Mutations in a minibinder against MLP-like protein 43

The target is MLP-like protein 43 from Arabidopsis thaliana.

Target sequence: AEASSLVGKLETEVEIKASAKKFHHMFTERPHHVSKATPDKIHGCELHEGDWGKVGSIVIWKYVHDGKLTVGKNKIEAVDPEKNLITFKVLEGDLMNEYKSFAFTLQVTPKQGESGSIAHWHLEYEKISEEVAHPETLLQFCVEISKEIDEHLLAEE

Starting binder sequence: SNSSGSSGESRREREERKRKLQAIFKVMFELYSLANKNGGRLTEERVEEFLKFLEELVPPELYEEMRRRLEADPSLETLFELSDLAQEFE

All structures and binding effects are a prediction model's estimates, presumably reasonable but not measured.

Round 1 makes the binder mutations Q22M in helix 1 and Q87I in helix 4, and predicted binding is reduced. The glutamines hydrogen-bond to the target backbone at Gly50 and Cys45, respectively, which nonpolar side chains cannot do. Met22 instead rests against target Leu47 and Glu49, while Ile87 finds no lasting partner. The starting design is retained.

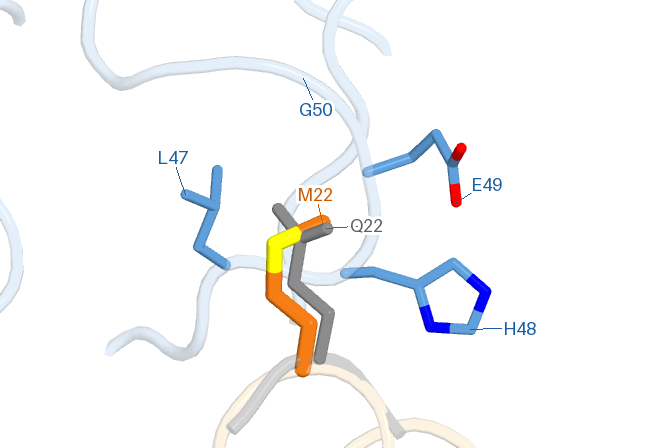
Q22M near target Leu47, His48, Glu49 and Gly50, with the old side chain gray, the new one orange and target residues blue. These views use one predicted model apiece and draw its polar contacts as dashes; the text follows the consensus of the predictions, so the two can differ.

Round 2 combines F29Y in helix 1 with E90Q at the C-terminus, and the predicted effect is slightly positive. Tyr29 keeps the ring's packing against target Ile60, Val71 and Lys73, adds His48, and hydrogen-bonds to Glu92. Position 90 has no stable target contact either way, so the new hydroxyl is the likelier contributor. Both mutations are carried forward.

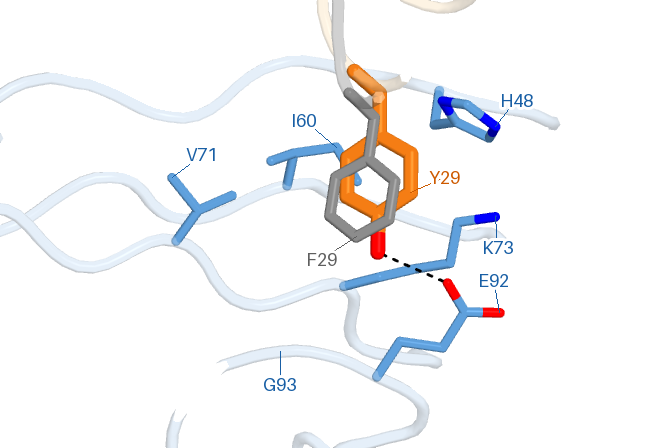
F29Y among target His48, Ile60, Val71, Lys73 and Glu92.

In round 3, S83W in helix 4 reduces predicted binding. Ser83 hydrogen-bonds to target Glu46 and Lys62, whereas Trp83 lies against Ile60, Lys62 and Val71. Binder Lys18 and Gln22 also lose their bonds to the target's Gly50–Asp51 loop, suggesting that the bulky ring disturbs the wider fit. Ser83 stays.

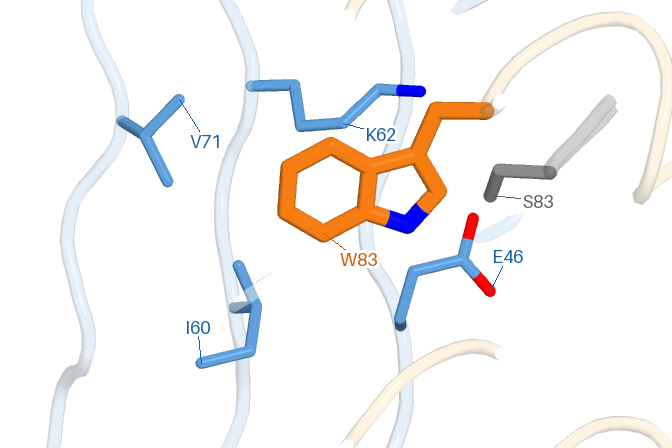
S83W beside target Glu46, Ile60, Lys62 and Val71.

Round 4 introduces Y32L in helix 1, with a strongly negative predicted effect. Tyr32 hydrogen-bonds to target Glu46 and packs against Glu46, Lys62 and Val71 on the strands. Leucine, shorter and lacking a hydroxyl, only grazes Lys62, and the binder shifts on the target. The mutation is discarded.

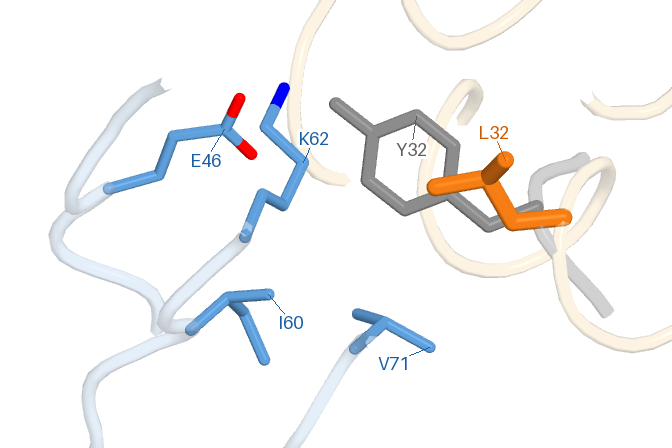
Y32L with target Glu46, Ile60, Lys62 and Val71.

Round 5 pairs F80W and Q87G in helix 4, and predicted binding is greatly reduced. Phe80 contacts target His43, Lys62, Leu69 and Val71, and tryptophan extends this to Tyr63 and Thr70. However, Gly87 gives up the glutamine's contacts with target His32 and Cys45, and binder Tyr29 and Tyr32 both lose target Val71. Either crowding or the missing amide could be responsible, and neither mutation is kept.

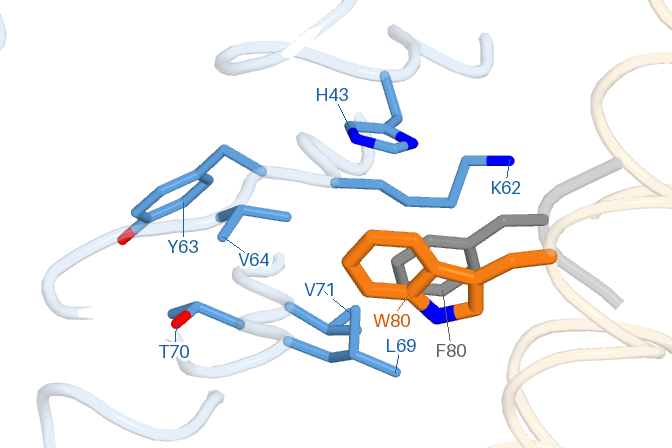
F80W among target His43, Lys62, Tyr63, Leu69, Thr70 and Val71.

For Y29F with F80R in round 6, the predicted effect is strongly negative. The binder cannot be placed reliably, so its new contacts are unknown. Because the starting design accommodates Phe29, suspicion falls on Arg80, which would bring a positive charge near target Lys62 and the nonpolar Leu69. The pair is dropped.

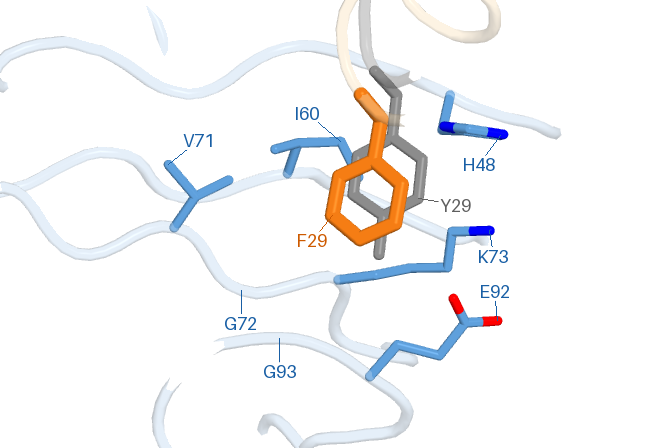
Y29F near target His48, Ile60, Val71, Lys73 and Glu92.

Round 7 tests Y29D with the helix 4 mutation E77W, and predicted binding is sharply reduced. No dependable binding arrangement emerges. Asp29 would remove the ring from target Ile60 and Val71 and might repel Glu92, although a bulky Trp77, replacing a glutamate that touches target Leu69, may also contribute. Neither is retained.

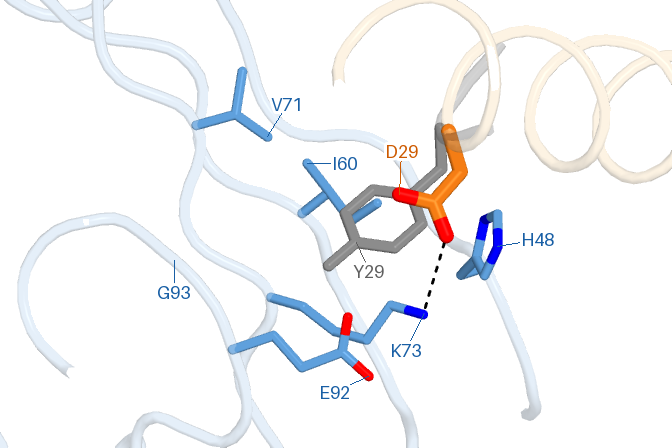
Y29D with target Ile60, Val71, Lys73 and Glu92.

In round 8, F80R and S83F together greatly reduce predicted binding. The binder's placement is again uncertain. Plausibly, arginine is a poor substitute for the nonpolar packing of Phe80, while Phe83 crowds the space where serine meets target Glu46 and Lys62. The round 2 sequence remains the best design so far.

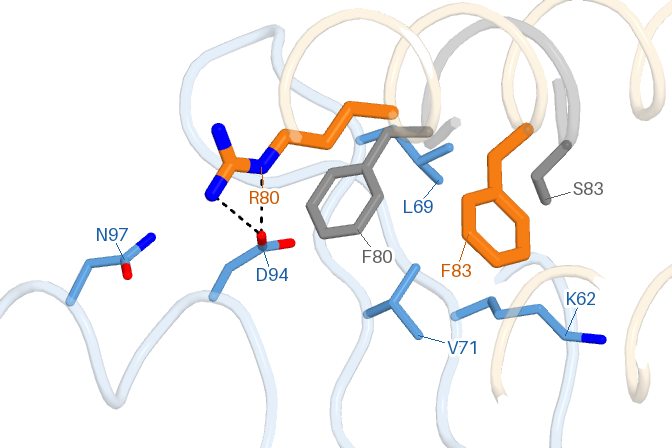
F80R and S83F, with the old binder overlaid on the new pose, near target Lys62, Leu69, Val71, Asp94 and Asn97.

Round 9 makes L76V and Q87A in helix 4, and the predicted effect is strongly negative. Val76 scarcely reaches target Leu69, against which leucine packs, and Ala87 loses target His32 and Cys45. Binder Tyr32 also trades target Glu46 for a hydrogen bond to Asp94. Side-chain reach may matter at either position, and both mutations are rejected.

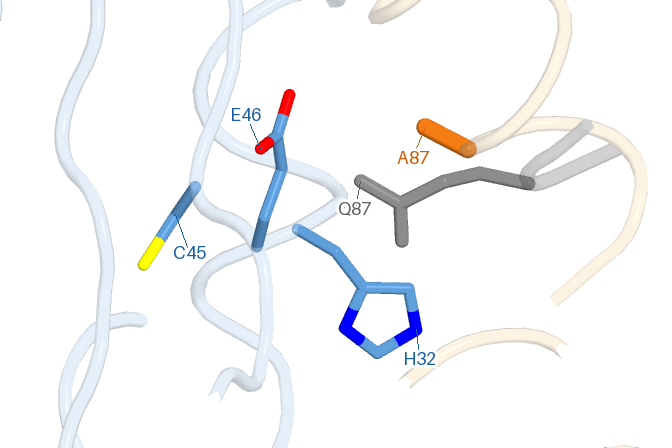
Q87A beside target His32, Cys45 and Glu46.

With F80L in round 10, predicted binding is essentially unchanged. Leu80 loses target Val71 but still meets His43, Lys62 and Leu69, and binder Tyr32 gains a hydrogen bond to Lys62. A moderately sized nonpolar side chain therefore seems sufficient here, even without a ring. The best design so far keeps Phe80.

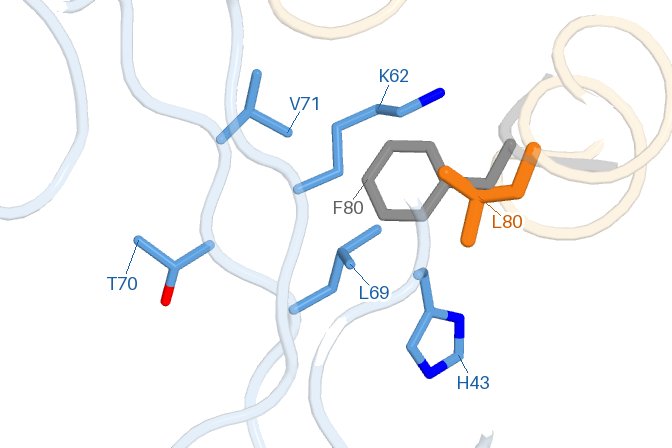
F80L among target His43, Lys62, Leu69 and Val71.

Round 11 combines E55R in helix 2 with D84N in helix 4, and predicted binding is improved. Asp84 only brushes target His43, Gly44 and Lys62, whereas Asn84 hydrogen-bonds to Lys62 and the His43 backbone. An amide can donate as well as accept hydrogen bonds, which may suit this site better than a carboxylate. Position 55 makes no persistent target contact, though an indirect contribution remains possible. Both mutations are carried forward.

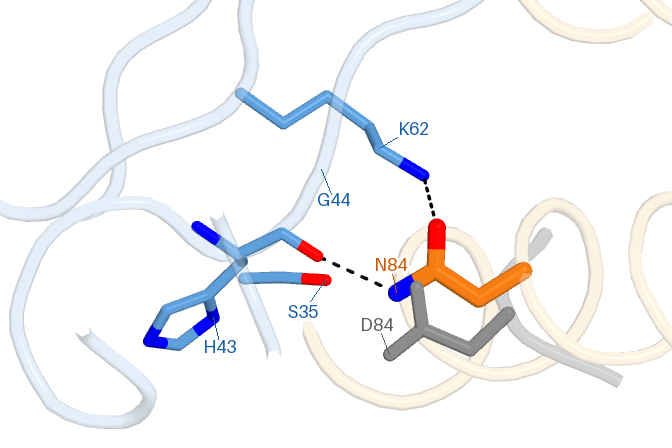
D84N near target Ser35, His43, Gly44 and Lys62.

Round 12 applies Y29D and N84Q, with a strongly negative predicted effect. The modelled complex is too uncertain to assign contacts. As in round 7, aspartate may be mismatched with the nonpolar patch beside target Glu92, and the longer Gln84 may misplace its amide relative to target His43 and Lys62. Both are discarded.

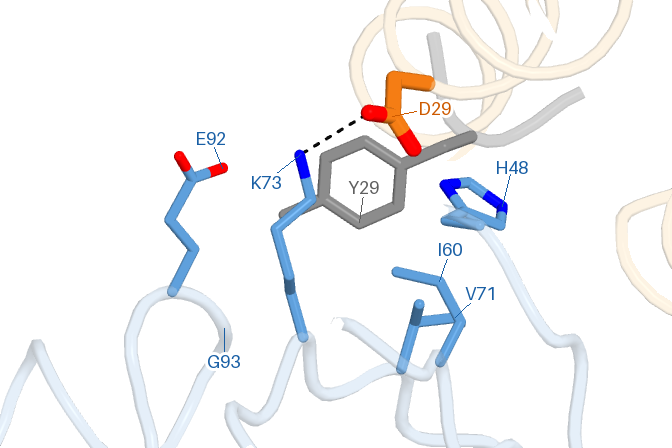
Y29D beside target His48, Ile60, Val71, Lys73 and Glu92.

In round 13, S83G slightly improves predicted binding. Glycine surrenders the serine's hydrogen bonds to target Glu46 and Lys62, so its own contacts do not explain the gain. Elsewhere, binder Tyr32 gains a hydrogen bond to target Lys62, and binder Asn36 to target Asp94. Removing the side chain may let these groups settle more favorably. Gly83 joins the best design so far.

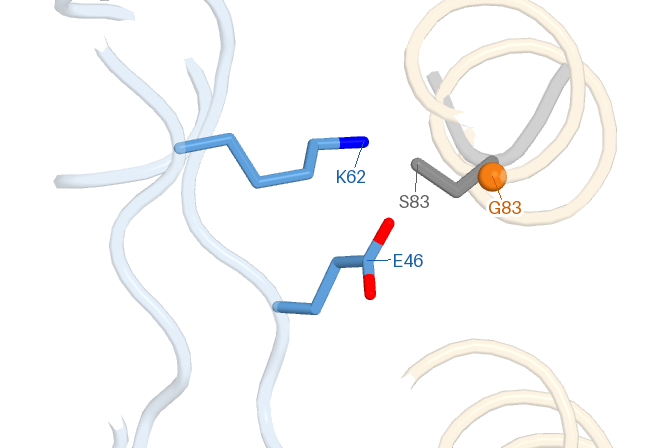
S83G next to target Glu46 and Lys62.

Round 14 makes K26E and Y32F in helix 1, and predicted binding is greatly reduced. Glu26 still touches target His48 but loses the lysine's hydrogen bond to that backbone and its salt bridge with Glu49, placing like charges near each other. Phe32 keeps target Lys62 and Val71 as packing partners but cannot hydrogen-bond to Glu46 or Lys62. Either change could account for the loss, and neither is kept.

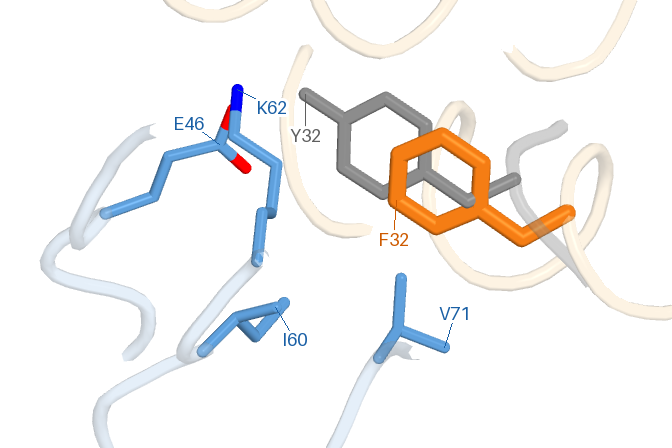
Y32F among target Glu46, Ile60, Lys62 and Val71.

For Q22T with F80Y in round 15, the predicted effect is negative. The shorter Thr22 retains target His48 but loses Glu49 and the Gly50 backbone. Tyr80 preserves the phenylalanine's contacts and adds a hydrogen bond to the backbone of target Thr70, while binder Tyr29 and Gln87 lose some packing. The added bond apparently does not offset these losses, and the pair is dropped.

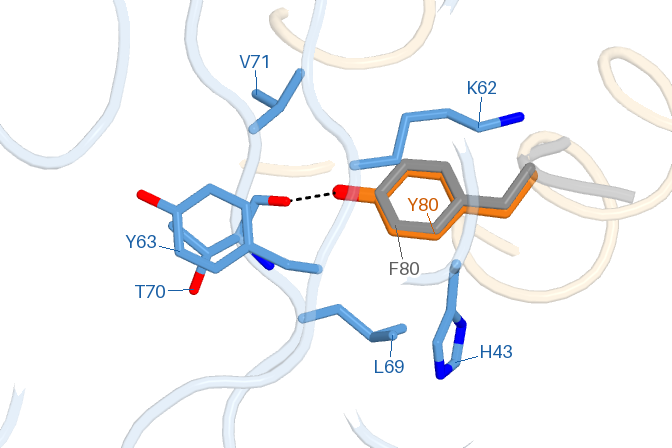
F80Y near target His43, Lys62, Leu69 and Thr70.

The best design overall comes from round 13 and carries F29Y, E55R, S83G, D84N and E90Q. Its predicted binding is greatly improved over the start, and its interface is modelled with confidence.

Final binder sequence: SNSSGSSGESRREREERKRKLQAIFKVMYELYSLANKNGGRLTEERVEEFLKFLRELVPPELYEEMRRRLEADPSLETLFELGNLAQEFQ

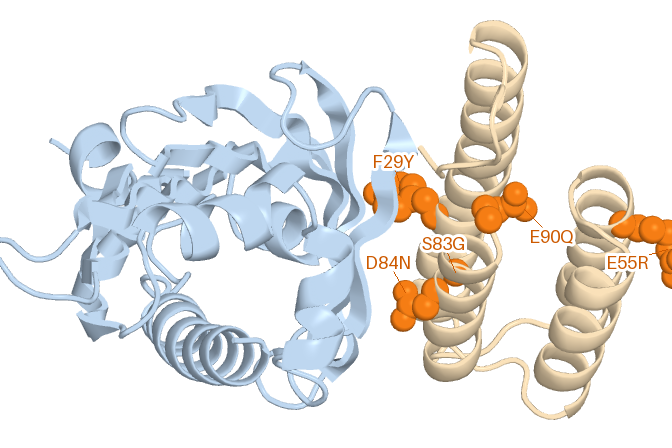
The final complex, with the target pale blue, the binder pale orange and side chains that differ from the start as orange spheres.

The predictions favor a binder whose helices 1 and 4 cover target Ile60, Leu69 and Val71 while hydrogen-bonding to the polar groups around them. On helix 1, this means tyrosines at 29 and 32, with their hydroxyls reaching target Glu92 and Glu46, respectively. Lysines at 18 and 26 complement target Asp51 and Glu49, and glutamine at 22 reaches the target backbone. On helix 4, the favored pattern is leucine at 76, phenylalanine or leucine at 80, a very small residue at 83, and the amides Asn84 and Gln87 for further backbone bonds.

The predictions disfavor leucine at 32 and bulk at 83. On the less direct evidence of paired mutations, they also argue against acids at 26 or 29, arginine at 80, removing the Tyr32 hydroxyl, and replacing the glutamine at 22 or 87 with a shorter or nonpolar residue.